# A minibinder against F-type ATPase subunit delta

The starting design was a 68-residue minibinder that set a strand and a helix against F-type ATPase subunit delta from unclassified Candidatus Saccharibacteria.

Target: MPSRLSRRKLSSYVAKQLVNDNQQIIDELAALLIDEGREREADLLIKDVENQLVELGVMVVTVESAHGIDDSLKHKIKEIFPKTTVFIREIIDPELIAGCRITTPSQVLDQTVAKKLNNLKTMRV

Starting design: NRIRYYVIDKNGKSASLGEPEDFSNPPKVEKEEEEEEEEEIDESEILLAYLVLFMKDYLKEKEKELLN

The predicted pose of the binder on its target:
Amino acid sequence: MPSRLSRRKLSSYVAKQLVNDNQQIIDELAALLIDEGREREADLLIKDVENQLVELGVMVVTVESAHGIDDSLKHKIKEIFPKTTVFIREIIDPELIAGCRITTPSQVLDQTVAKKLNNLKTMRV
Amino acid sequence: NRIRYYVIDKNGKSASLGEPEDFSNPPKVEKEEEEEEEEEIDESEILLAYLVLFMKDYLKEKEKELLN
């Protein structure tokens, strides 16, 4: 029975290949998506891969702040994600007055709003 | 808006990857030439960071090549 890999199984495989130095995995993934006519799933697949990377100890986050990352913010990120490799995409937005927004694969931490969750470890399930 | 890329490894070491450029060039990370004896991030993690941070762009480019 021809059973294509589910997006969940595929994203898990891709994440494991990435952390194991298979740099050709992206070429293989592109070929697979085209061959199966699944090009439109790419954005969802990438998001799923980022979620799977969390379980492998790699956290991809986006940090929006008015001033950029300083030593205080670096320290907070290290506290939020201890023992985790963190890849950060920093967006400096001068229209932010204060604070920062930290977006992870599964949750948004928004410290620019007064109603903030006071649990920096709310990245659980 | 300005976009910059940054890595913090599991040991708390950090490095700036700078700003994104045309991803058709190989990722290149030059170590800071300061007295960096304190903090060095393994080059393989830097390359992984580039692959992961730009995965969407890489994937789109490869799909475009194959659809020609």

Nothing was measured: all structures and effects on binding were predicted by a model.

The binder's first strand paired with a target strand, forming backbone hydrogen bonds to Val86, Ile88, Glu90 and Ile92. Its helix covered the target's Phe87 and continued across a largely hydrophobic helical surface, from Leu18 past Ile26 and Ile46 to Ile34. Each mutant was made from the best design so far, the incumbent, and compared with it.

## The strands and the helix near target Phe87

The S14I+L51R mutant was predicted to bind more strongly, and it became the incumbent. Binder Ile14 rested against target Lys74, which serine had only grazed. Arg51 kept the leucine's contact with target Gln23 but left Leu18, while binder Tyr58 gained a hydrogen bond to target Asp27. Either replacement could have supplied the benefit.

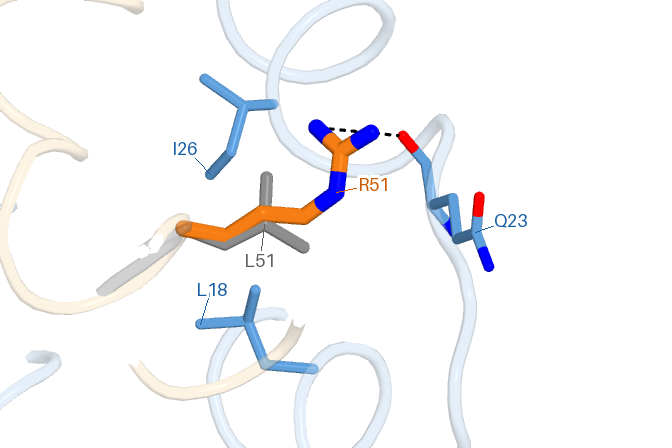
L51R beside target Leu18, Gln23 and Ile26, with the old side chain gray, the new one orange and target residues blue. Throughout, dashed lines are the polar contacts of just the one model drawn; the description keeps to bonds found in a majority of the models.

Introducing I3F+A49Y+E63D was predicted to lower binding sharply. The model could not place this binder reliably. Binder Ala49 had sat against target Phe87, where tyrosine may not fit, although the other replacements could also have contributed.

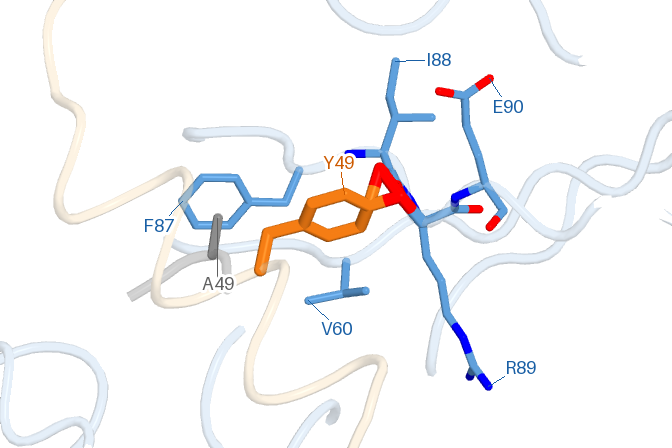
A49Y among target Val60, Phe87 and Arg89.

N1L+L53V was scored, and the predicted verdict was a large loss. No dependable complex emerged. Binder Asn1 had touched target Ile91, and binder Leu53 had lain against target Phe87 and Arg89. Valine is shorter and less suited to helices, which may have weakened that patch.

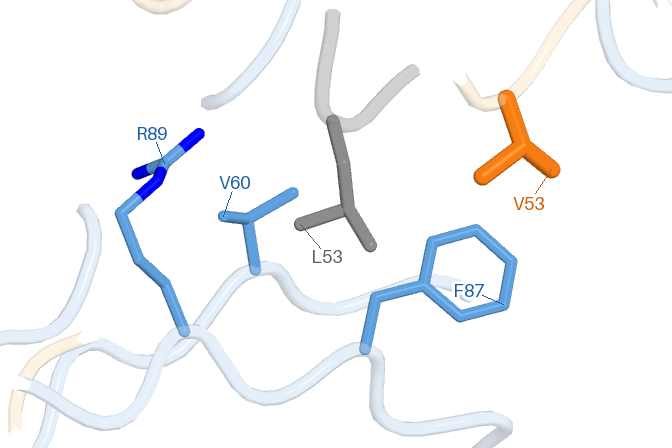
L53V, laid onto the incumbent's pose, near target Val60, Phe87 and Arg89.

The takeaway for N1I+V52F was that modelled binding deteriorated badly. The binder's position became uncertain. Its Val52 had nestled against the target's Leu53 and Phe87, so a ring might have crowded the site, but the loss of binder Asn1 could not be excluded as a cause.

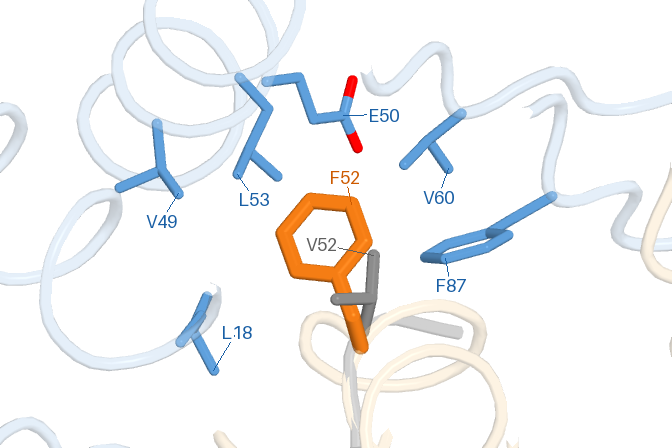
V52F among target Leu18, Val49, Leu53 and Phe87.

From what the model predicted, L48Y+L67R likely diminished binding. Binder Tyr48 retained target Phe87 but lost Leu18 and Val19. At the helix's far end, Arg67 exchanged packing against target Ile34 for a salt bridge to Glu39. An ion pair may have been poor compensation for these hydrophobic contacts.

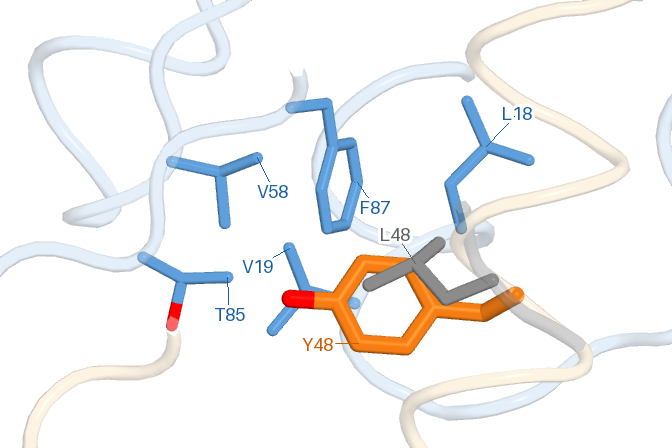
L48Y beside target Leu18, Val19 and Phe87.

## The strands beside target Lys74 and Lys78

The I14D+E34D mutant was expected to bind about as strongly as the incumbent, and was not kept. Binder Asp14 formed salt bridges with target Lys74 and Lys78, while binder position 34 had no lasting target contact. Lysine offers both a hydrocarbon stem and a charged tip, which may explain why isoleucine and aspartate served comparably.

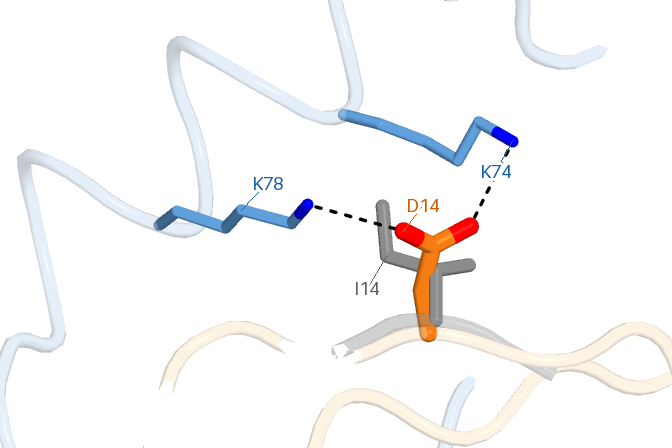
I14D with target Lys74 and Lys78.

Introducing D9F+E32Y lowered predicted binding. Binder Asp9 had hardly met the target, but Phe9 lay against its Lys74, His75, Lys78 and Ile88 and bonded to the Val86 backbone. Backbone bonds to target Ile92 and Glu90 passed from binder Arg2 and Arg4 to Ile3 and Tyr5. The strand had apparently slipped by one residue, perhaps at a cost exceeding the ring's benefit. Binder position 32 stayed out of the interface.

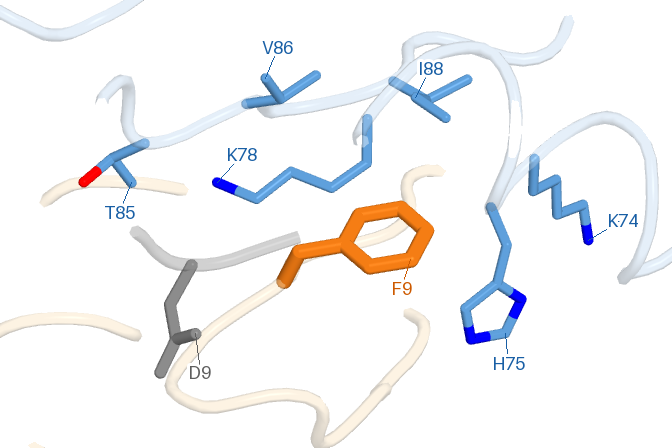
D9F among target Lys74, His75, Lys78, Val86 and Ile88.

## Along the helix and its flanks

For A49Q+R51D, the computed verdict was a large loss. No trustworthy placement remained to explain it. Binder Arg51 had given up its long side chain beside target Gln23, and Ala49 had again been enlarged. This fitted a shortage of room near target Phe87, without proving it.

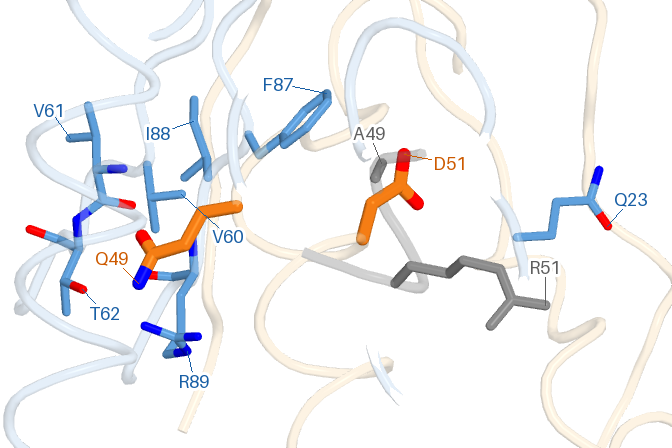
A49Q and R51D, laid onto the incumbent's pose, with target Gln23, Val60 and Phe87.

The takeaway for L59Y+K60R was a steep fall in expected binding. The model found no convincing arrangement. Binder Leu59 had occupied a hydrophobic pocket including target Ile26, Leu29, Leu33 and Ile46, plausibly a poor home for a tyrosine hydroxyl. The second replacement might also have disturbed the salt bridge from binder Lys60 to target Asp43.

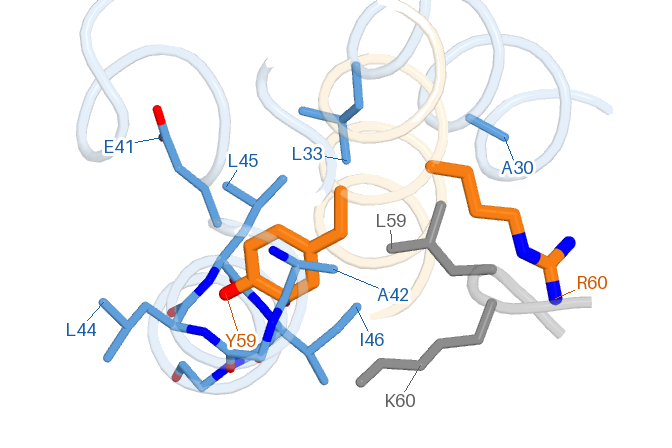
L59Y and K60R, laid onto the incumbent's pose, near target Leu33, Asp43 and Ile46.

According to the model's prediction, I8E+E63L likely diminished binding greatly. Binder Glu8 formed a salt bridge with target Lys78 but lost the isoleucine's contact with Ile88 and its backbone bond to Val86. Binder Leu63 kept the glutamate's partners and added target Leu33, making disrupted strand pairing the likelier cause.

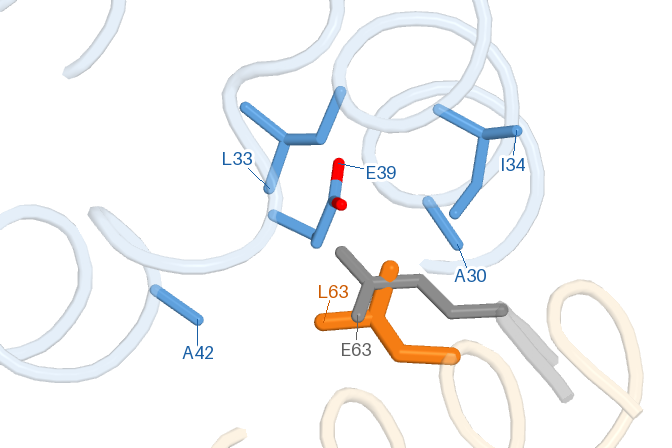
E63L beside target Ala30, Leu33, Ile34 and Glu39.

The I3E+E32V+E63I mutant was expected to bind more strongly, and all three replacements were carried forward. Binder Ile63 met target Ala30, Ile34 and Glu39, as glutamate had, and binder Lys62 gained contact with Ala30. Isoleucine plausibly suited the nonpolar neighbours and removed repulsion from target Glu39. Binder position 3 remained marginal and position 32 made no steady contact, but their effects were not separated.

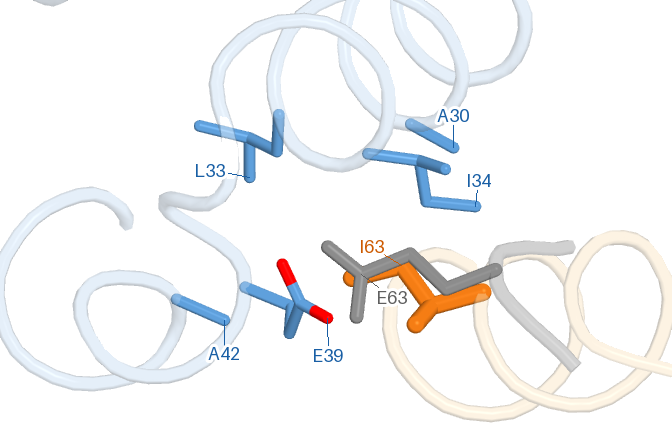
E63I beside target Ala30, Ile34 and Glu39.

## The first strand and the helix face

Introducing R2S+E37G left predicted binding essentially intact, and the incumbent stayed. Binder Ser2 preserved the backbone bond to target Ile92 without the arginine's packing, suggesting that this packing was dispensable. Binder position 37 lay in a loop with no persistent target contact.

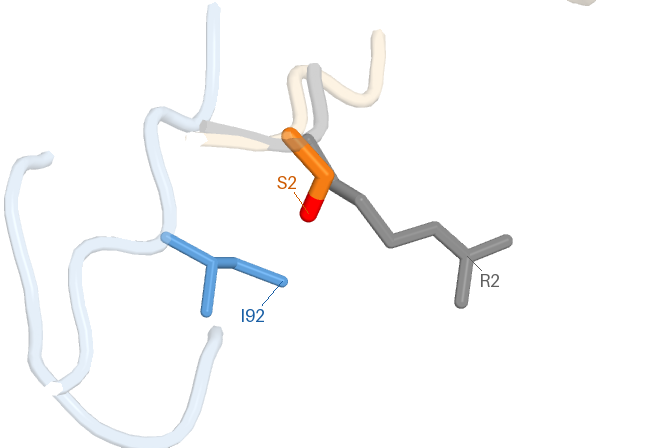
R2S next to target Ile92.

E45V+K60L was scored, and the verdict was a predicted gain, making it the incumbent. Binder Val45, like the glutamate before it, only brushed target Thr85 and Phe87. Leu60 surrendered the salt bridge to target Asp43 and scarcely reached Ala42, while binder Arg51 picked up target Leu18. These contacts did not clearly explain the improvement.

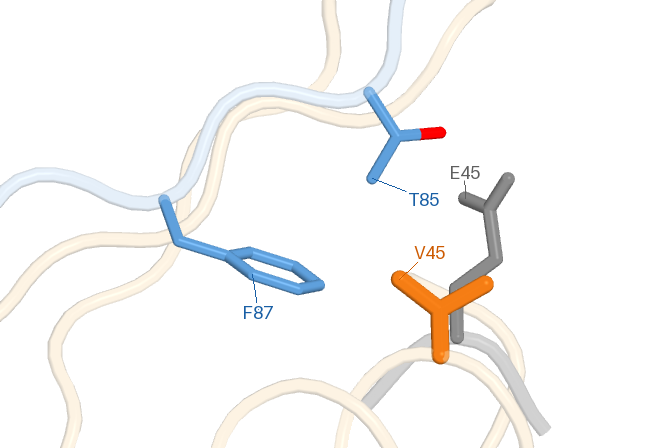
E45V near target Thr85 and Phe87.

The takeaway for R4S+L59F was that computed binding deteriorated. Binder Ser4 still hydrogen-bonded to target Glu90 but lost the salt bridge and the contact with Ile92. Phe59 kept the leucine's pocket and added target Ala42, yet binder Met55 left target Leu18, and binder Lys56 lost its salt bridge to Asp43. The ring may have nudged the helix, though either replacement could have been responsible.

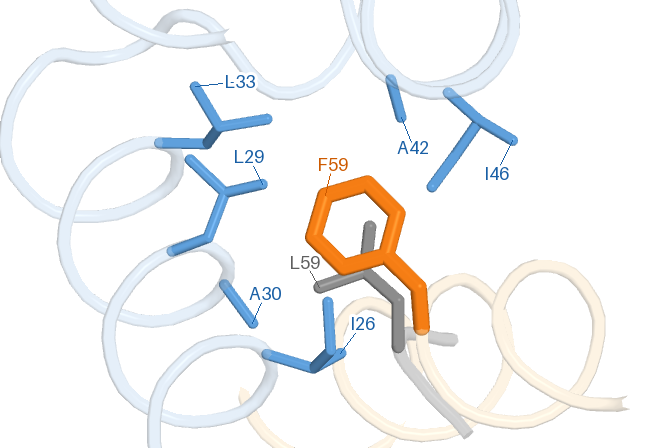
L59F among target Ile26, Leu29, Leu33, Ala42 and Ile46.

From what the model predicted, R4I+I14V+K62V likely weakened binding. Binder Ile4 kept its backbone bond to target Glu90 but could not form the salt bridge. Val14 no longer reached target Lys74 and His75, and Val62 lost target Asp27. All three side chains were shorter, and their losses may have added up.

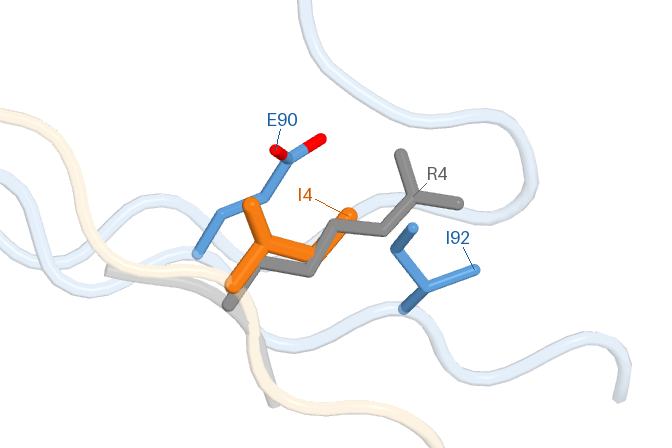
R4I beside target Glu90 and Ile92.

The N1M+K10S mutant was predicted to bind less strongly. Binder Met1 still touched target Ile91 and Asp93, and Ser10 still met target Lys83, so the local contacts offered little explanation. Elsewhere, binder Arg2 and Met55 lost their packing against target Ile92 and Leu18, respectively.

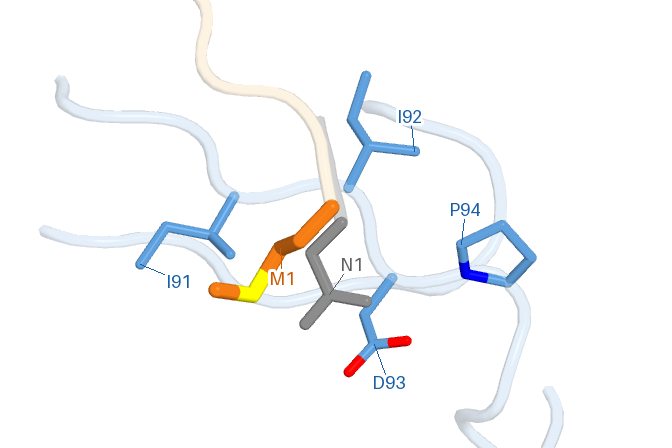
N1M near target Ile91, Ile92, Asp93 and Pro94.

## The whole interface

The best design carried I3E+S14I+E32V+E45V+L51R+K60L+E63I. It was predicted to bind far better than the start, with a confidently modelled interface.

Final design: NRERYYVIDKNGKIASLGEPEDFSNPPKVEKVEEEEEEEEIDESVILLAYRVLFMKDYLLEKIKELLN

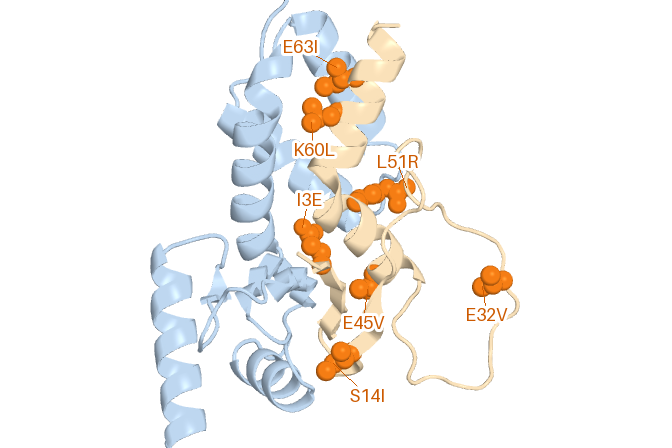
The final complex, with the target pale blue, the binder pale orange and side chains that differ from the start as orange spheres.

The predictions favored a strand held in register by backbone bonds from binder positions 2, 4, 6 and 8, with arginine at 4 opposite target Glu90 and isoleucine at 8 against target Ile88. Binder position 2 tolerated serine, and position 14 accepted isoleucine or aspartate beside the target's lysines.

On the binder's helix, they favored small Ala49 and aliphatic Leu48, Val52 and Leu53 around target Phe87. Binder Met55, Leu59, Ile63, Leu66 and Leu67 continued that nonpolar face across the target's helices, flanked by the long side chains of Arg51 and Lys62. A salt bridge from position 60 appeared unnecessary.

Because replacements were always combined, the cautions remained inferences. The predictions argued against enlarging binder position 49, placing aromatic rings at 9, 48, 52 or 59, putting a negative charge at 8, shortening Leu53 or making Asn1 hydrophobic.